Researcher: The target is ribosomal-protein-alanine N-acetyltransferase from Dielma fastidiosa: MEIETDRRFQLRLLDEKDAAELLALDMHNRAFFEKTLATPESEYYTLQQHVKMLADLSVKAEQGSAYMFGIFIDGELNGCISITDIVYGPLCSGMLGYYLDERYNGCGIMSAAVSLVLKFGFEKLKLHRIEAGAMERNAGSVHVLKKNGFMVEGTNRKNVNINHQWEDHLMLAVLKEEWEEQFNV

The starting binder is: MSEREKFEEARKEIKRVFKKNGYEVSSFDEEDFYEDMDIIAALYGKLTKEMRRVYRKLAAAYADFFRR

Predicted complex (target, then binder):
Amino acid sequence: MEIETDRRFQLRLLDEKDAAELLALDMHNRAFFEKTLATPESEYYTLQQHVKMLADLSVKAEQGSAYMFGIFIDGELNGCISITDIVYGPLCSGMLGYYLDERYNGCGIMSAAVSLVLKFGFEKLKLHRIEAGAMERNAGSVHVLKKNGFMVEGTNRKNVNINHQWEDHLMLAVLKEEWEEQFNV
Amino acid sequence: MSEREKFEEARKEIKRVFKKNGYEVSSFDEEDFYEDMDIIAALYGKLTKEMRRVYRKLAAAYADFFRR
Repeated sequence: MEIETDRRFQLRLLDEKDAAELLALDMHNRAFFEKTLATPESEYYTLQQHVKMLADLSVKAEQGSAYMFGIFIDGELNGCISITDIVYGPLCSGMLGYYLDERYNGCGIMSAAVSLVLKFGFEKLKLHRIEAGAMERNAGSVHVLKKNGFMVEGTNRKNVNINHQWEDHLMLAVLKEEWEEQFNV
Repeated sequence: MSEREKFEEARKEIKRVFKKNGYEVSSFDEEDFYEDMDIIAALYGKLTKEMRRVYRKLAAAYADFFRR
């Protein structure tokens, strides 16, 4: 599955064929990602575990409960952006997550990727609400989210283990009506 | 061409390309495939574009042939 692309990158749904390249991305950026992303489980840095993870995500995409896109720059995988924990009914919401190779930080790619995934989430998935979390000191991520219309709703105290510490996260969200008012109308 | 034949061709190609670039790589036999691929993943960023291409091709061919 592909969604609308920016000239600088392509977004494409990941599957098991991407497992080796995703492993390489995660290994290459391990020291950088450990500063801001949840501590991965044991055995995470193996091809076998990445194949299993992407196979499980393919099942969830078929069920409509999670979508994980690769951010491809010049045909190579350089980041990921996802909507997970999708629940319909009275919540009608999902959780946005993302990361990008350190080399591409600060050049607008992640902000553009978030914009495209919000369009996918609100228009194709018909979600009412999309949530995200970021440590307050992760100024780059907070900036990307606010630029895309996310508003801070509060702080979850020590809710994620990052680099062996329980860290507070700002909790942000954007609503479909806010997105339509700001970007679509 | 069958998925087995595509996998075997990808395996031959990665061996040829890596050897040309001065790397000693294993056979990528089915029993050792994950371990062999993990070793290459750890040095992926240091590979040439051609070496990264054949690595990705092998990974995709494996997924197609052995996926259930």

Modeller: Every structure and binding outcome here is a computed prediction, and none comes from an assay.

Researcher: Ala63, in the binder's third helix, rests against the target's Glu16 and Lys17. Could Ala63→Val give a tighter predicted hold?

Modeller: Yes, a much tighter one, and this mutant becomes the parent for further changes. Val63 meets the same two residues, probably covering more of their nonpolar stems with its extra methyl groups. The binder's Arg67 also gains contact with the target's Val51 and is no longer close to the like charge of Lys17.

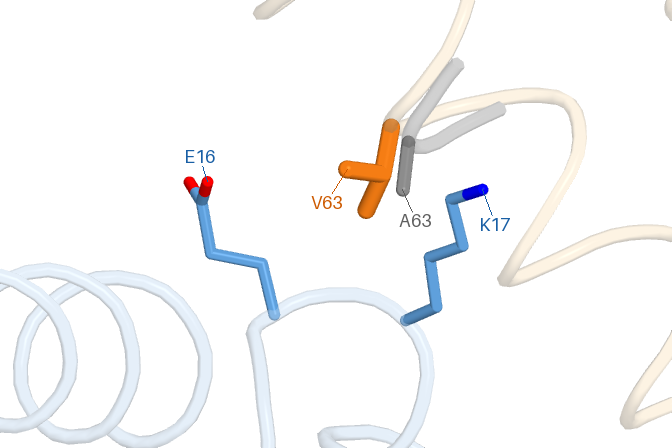
Ala63→Val beside the target's Glu16 and Lys17, with the old side chain gray, the new one orange and target residues blue. The close-ups each come from a single predicted structure, whose polar contacts are dashed; the description keeps to bonds found in a majority of the models.

Researcher: In the binder's loops, Phe28 has no lasting target contact, while Arg67 lies against Val51. Do Phe28→Gly and Arg67→Leu together weaken or strengthen the modelled grip?

Modeller: Neither, the predicted grip is essentially unchanged, so the parent stays. Gly28 makes no lasting contact either, and Leu67 only grazes Val51. Neither original side chain seems essential, although opposing effects could cancel.

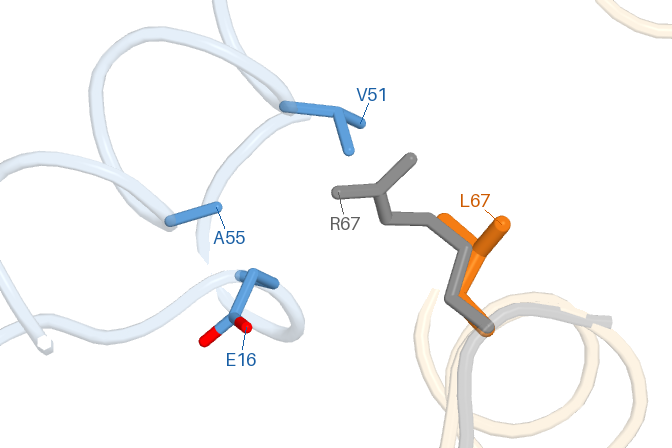
Arg67→Leu with the target's Glu16, Val51 and Ala55.

Researcher: Asp38, in the binder's second helix, touches the target's Thr46 and hydrogen-bonds to the backbone of Leu47. Is it true that Asp38→Leu would leave predicted binding unaffected?

Modeller: No, predicted binding drops sharply, and the change is discarded. The mutant has no reliable placement on the target. Leucine cannot accept a hydrogen bond, so it may leave the backbone NH of Leu47 covered but without a partner.

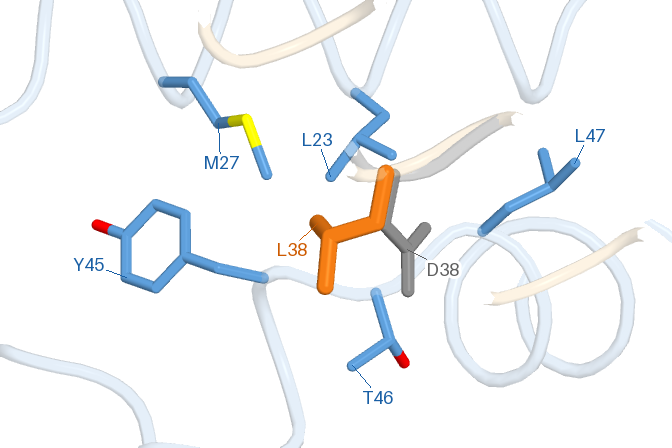
Asp38→Leu laid onto the parent's pose, with the target's Leu23, Met27, Tyr45, Thr46 and Leu47.

Researcher: Tyr44, on the same helix, sits against the target's Ala24. Explain what Tyr44→Ile does to computed binding.

Modeller: It severely impairs computed binding, so Tyr44 stays. The position of the bound mutant becomes uncertain. A broad ring can lie across a small residue like alanine, and the shorter, branched isoleucine probably cannot cover the same surface.

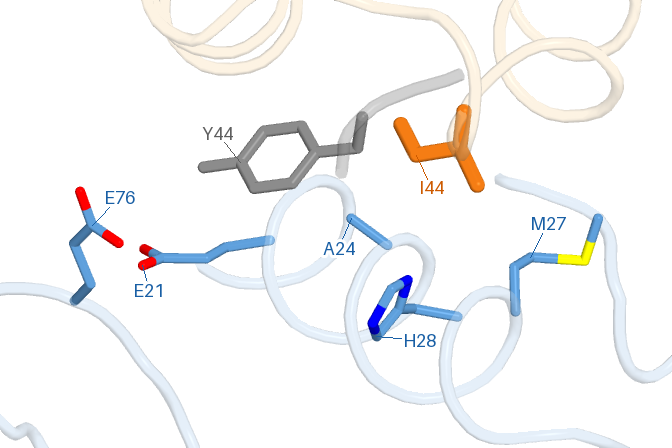
Tyr44→Ile with the target's Glu21, Ala24, Met27, His28 and Glu76.

Researcher: The binder's Asp38 still contacts Thr46 and the Leu47 backbone. Could Asp38→Glu tighten the modelled hold?

Modeller: Yes, the predicted hold is tighter, and this becomes the parent. Glu38 keeps the hydrogen bond and now lies against both Thr46 and Leu47. Elsewhere, the binder's Arg56 settles against the target's Glu76, while its Ala41 loses contact with Met27. Given the leucine result, this site seems to need a hydrogen-bond acceptor, and glutamate supplies one with an extra methylene for packing.

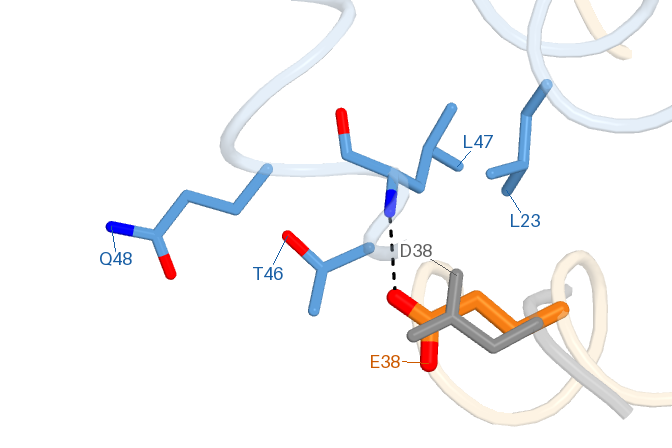
Asp38→Glu with the target's Leu23, Thr46, Leu47 and Gln48.

Researcher: The binder's Tyr23 is in a loop with no persistent target contact, and its Gly45, in the second helix, just brushes the target's His28. Do Tyr23→Ile and Gly45→Ala weaken or strengthen the computed grip?

Modeller: They strengthen the computed grip, and both are carried forward. Ala45 now rests on His28, the binder's Arg52 gains packing against Glu76, and Ile23 still has no regular partner. Alanine may fill a small gap and steady the helix better than glycine, but the credit cannot be divided between the two changes.

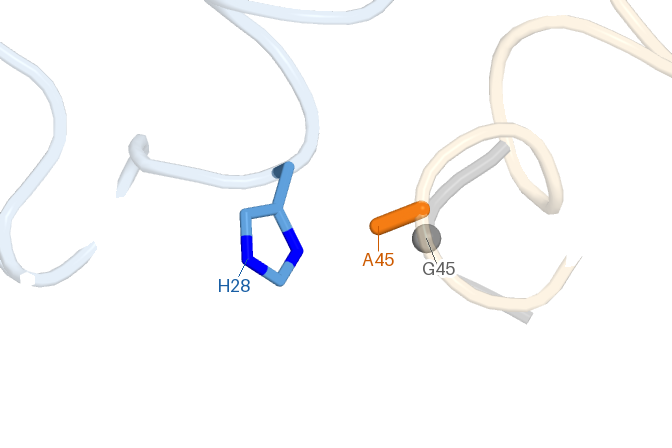
Gly45→Ala beside the target's His28.

Researcher: Arg56, in the binder's third helix, lies against the target's Glu21 and Glu76 and forms a salt bridge with Glu76. Would Arg56→Ser leave predicted binding unaffected?

Modeller: No, predicted binding falls a long way, and the parent stands. Ser56 hydrogen-bonds to Glu21, and the binder's Lys49 finds the backbone of the target's Asp74. But the salt bridge from position 56 is gone, as is the packing of Tyr44 on Glu21 and Arg52 on Glu76. Two new hydrogen bonds apparently cannot replace a long, positive side chain between two acids.

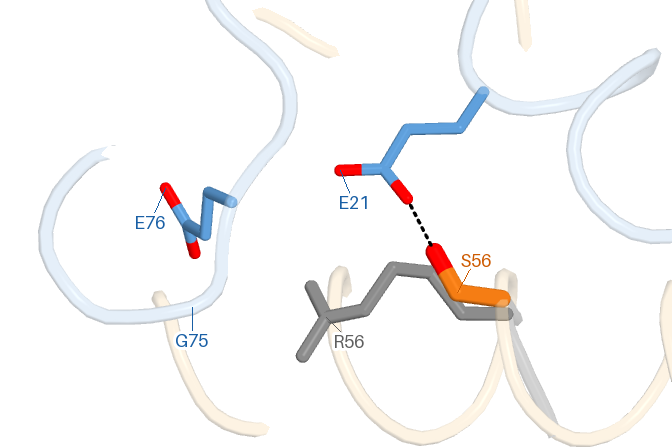
Arg56→Ser with the target's Glu21, Gly75 and Glu76.

Researcher: Next to it, the binder's Tyr55 covers the target's Ala20. Explain what Tyr55→Met does to modelled binding.

Modeller: It greatly impairs modelled binding and is not kept. No dependable bound arrangement emerges. Methionine is hydrophobic but narrow and flexible, so it may be a poor substitute for a flat, rigid ring over Ala20.

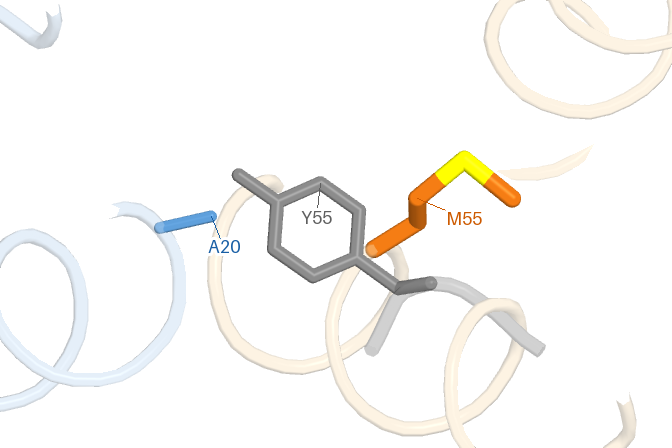
Tyr55→Met beside the target's Ala20.

Researcher: Ala59, one turn along that helix, lightly touches the target's Lys17 and Ala20. Could Ala59→Val give a tighter predicted hold?

Modeller: No, the predicted hold is far looser, so alanine stays. The mutant cannot be placed on the target with confidence. Light contact need not mean spare room: valine's branches may push the helices apart here, even though the same change suits position 63.

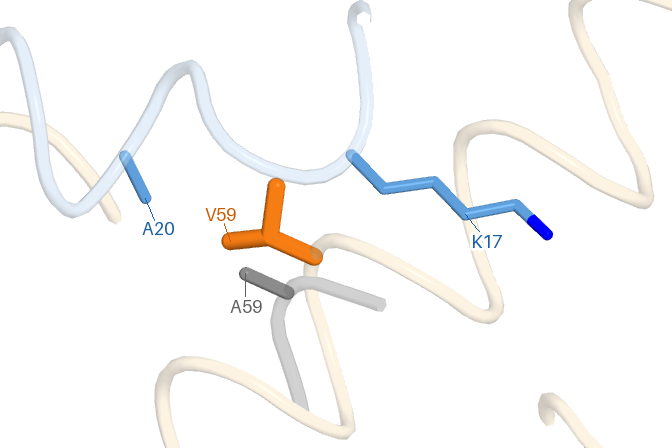
Ala59→Val with the target's Lys17 and Ala20.

Researcher: The binder's Ala45 touches His28, and its Arg52, in the third helix, lies along Glu76 and forms a salt bridge with it. Do Ala45→Leu and Arg52→Val weaken or strengthen the expected grip?

Modeller: They weaken the expected grip greatly, and neither is kept. The complex has no well-defined arrangement. Leucine may crowd His28, and valine cannot pair with the charge of Glu76, so either or both could be responsible.

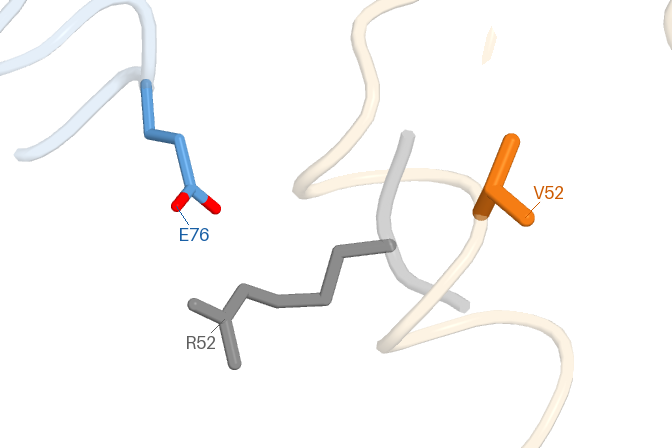
Arg52→Val laid onto the parent's pose, beside the target's Glu76.

Researcher: The parent's Arg56 spans Glu21 and Glu76. Is it true that Arg56→His would leave computed binding unaffected?

Modeller: No, computed binding drops steeply, and arginine stays. How this mutant would sit on the target is unclear. Histidine is shorter and mostly uncharged at neutral pH, so it probably lacks both the reach and the charge for Glu76.

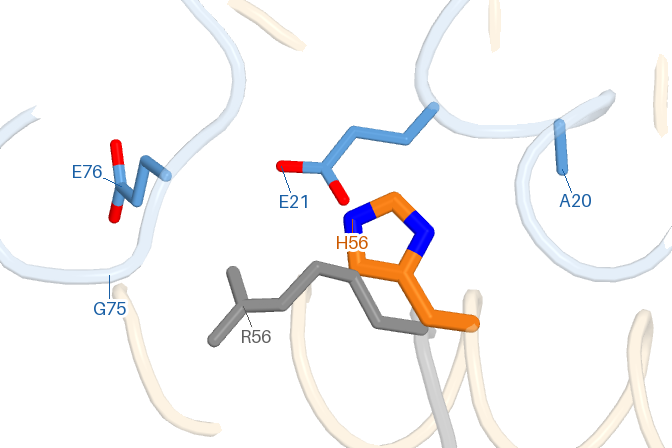
Arg56→His with the target's Ala20, Glu21, Gly75 and Glu76.

Researcher: A turn beyond Arg56 and its two glutamates, the binder's Ala60 rests on the target's Lys17. Explain what Arg56→Tyr with Ala60→Gly does to predicted binding.

Modeller: The pair badly impairs predicted binding and is set aside. Again there is no trustworthy bound structure. Tyrosine offers bulk without positive charge, while glycine removes the methyl facing Lys17 and may loosen the helix. The result fits the other replacements of Arg56, but the share due to glycine is unknown.

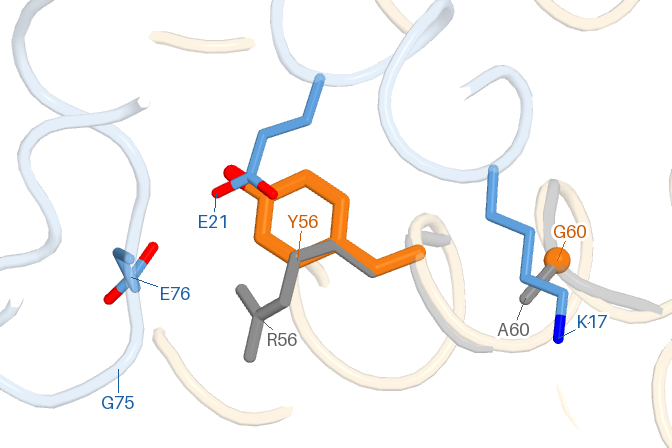
Arg56→Tyr and Ala60→Gly laid onto the parent's pose, with the target's Lys17, Glu21, Gly75 and Glu76.

Researcher: Met37, in the binder's second helix, presses on the target's Leu47. Could Met37→Ser tighten the computed hold?

Modeller: No, the computed hold is much looser, and the parent remains. Ser37 only skims Ala20 and Leu47. The binder's Phe33 picks up contact with Leu47, and its Asp64 packs against Lys17, but both Arg52 and Arg56 lose their packing on Glu76. A small polar residue probably leaves a hydrophobic gap and lets the binder shift.

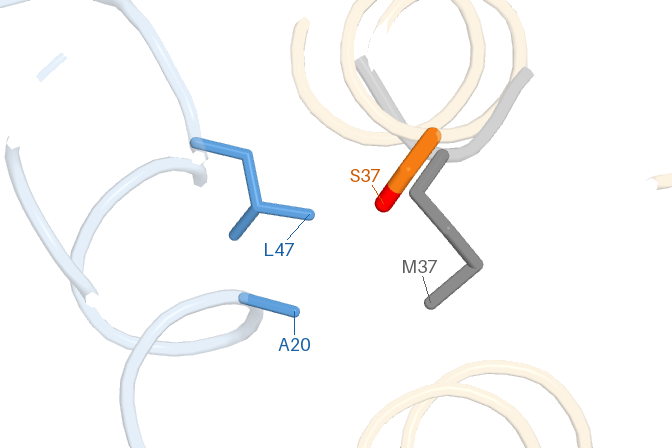
Met37→Ser with the target's Ala20 and Leu47.

Researcher: The binder's Tyr55 still lies over Ala20. Does Tyr55→Leu weaken or strengthen the modelled grip?

Modeller: It weakens the modelled grip drastically, so tyrosine is retained. As with methionine, the binder finds no convincing position. Hydrophobicity alone seems insufficient. The ring's shape may matter, though these mutants cannot separate that from a role for the hydroxyl or in the binder's own fold.

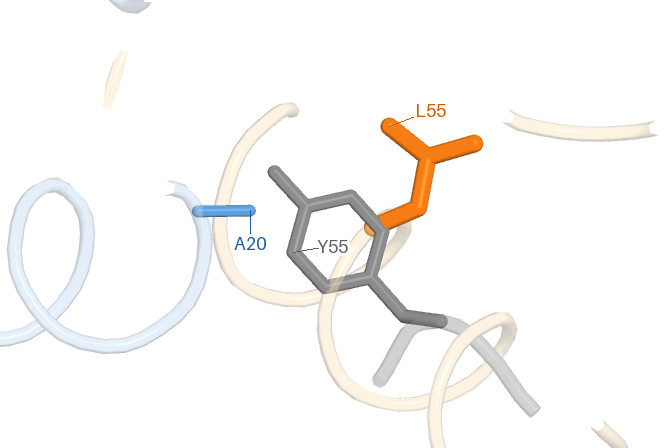
Tyr55→Leu beside the target's Ala20.

Researcher: The binder's Ala45 sits on His28, and its Lys49, in the third helix, is only just in touch with Glu76. Would Ala45→Asn and Lys49→Asn leave predicted binding unaffected?

Modeller: No, predicted binding drops, though less steeply, and the parent is kept. Asn45 both touches His28 and hydrogen-bonds to it, Asn49 has no consistent contact, and the binder's Tyr44 gains a hydrogen bond to Glu76. However, Arg52 loses its salt bridge, and neither it nor Arg56 packs on Glu76 any longer. That disturbance probably outweighs the new bonds, although it cannot be assigned to either change alone.

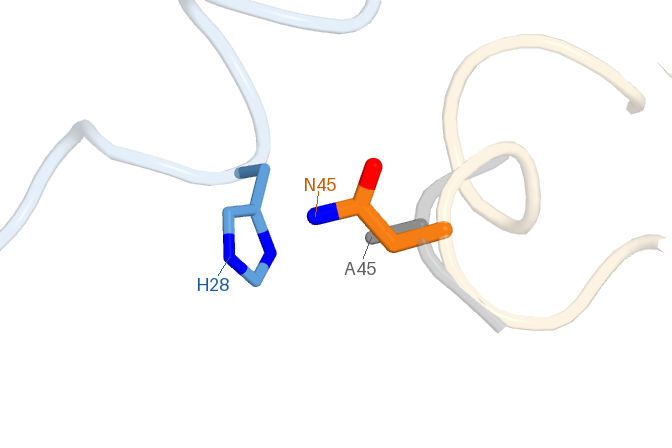
Ala45→Asn beside the target's His28.

Researcher: Which design comes out best overall?

Modeller: The one carrying Tyr23→Ile, Asp38→Glu, Gly45→Ala and Ala63→Val. It is predicted to bind far better than the starting binder, with a confidently modelled interface. Its sequence is: MSEREKFEEARKEIKRVFKKNGIEVSSFDEEDFYEDMEIIAALYAKLTKEMRRVYRKLAAAYVDFFRR

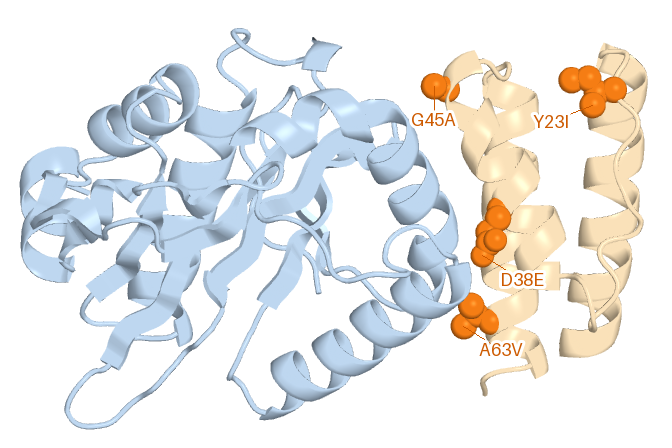
The final complex, with the target pale blue, the binder pale orange and the side chains that differ from the start as orange spheres.

Researcher: What does this target want from a binder?

Modeller: The predictions favor two helices that combine close packing with well-placed charges. On the binder's second helix, they favor hydrophobic Met37 against the target's Leu47, an acceptor at position 38 for the Leu47 backbone, preferably glutamate, and the ring of Tyr44 over Glu21 and Ala24. Small Ala45 appears to suit His28, though it is only compared alongside other changes. The binder's Tyr34 and Ala41 add packing, but no mutant tests them.

On the third helix, they favor Tyr55 over the target's Ala20, a small residue at position 59, and valine at 63 against Glu16 and Lys17. Long, positive Arg56 belongs between Glu21 and Glu76, probably supported by Arg52. The binder's Ala60 and Asp64 also meet Lys17, through packing and a salt bridge respectively.

The predictions argue against replacing Tyr44 or Tyr55 with aliphatic side chains, making position 38 nonpolar, shrinking Met37 to serine, enlarging Ala59, or giving up the arginine contacts with Glu76 for new hydrogen bonds.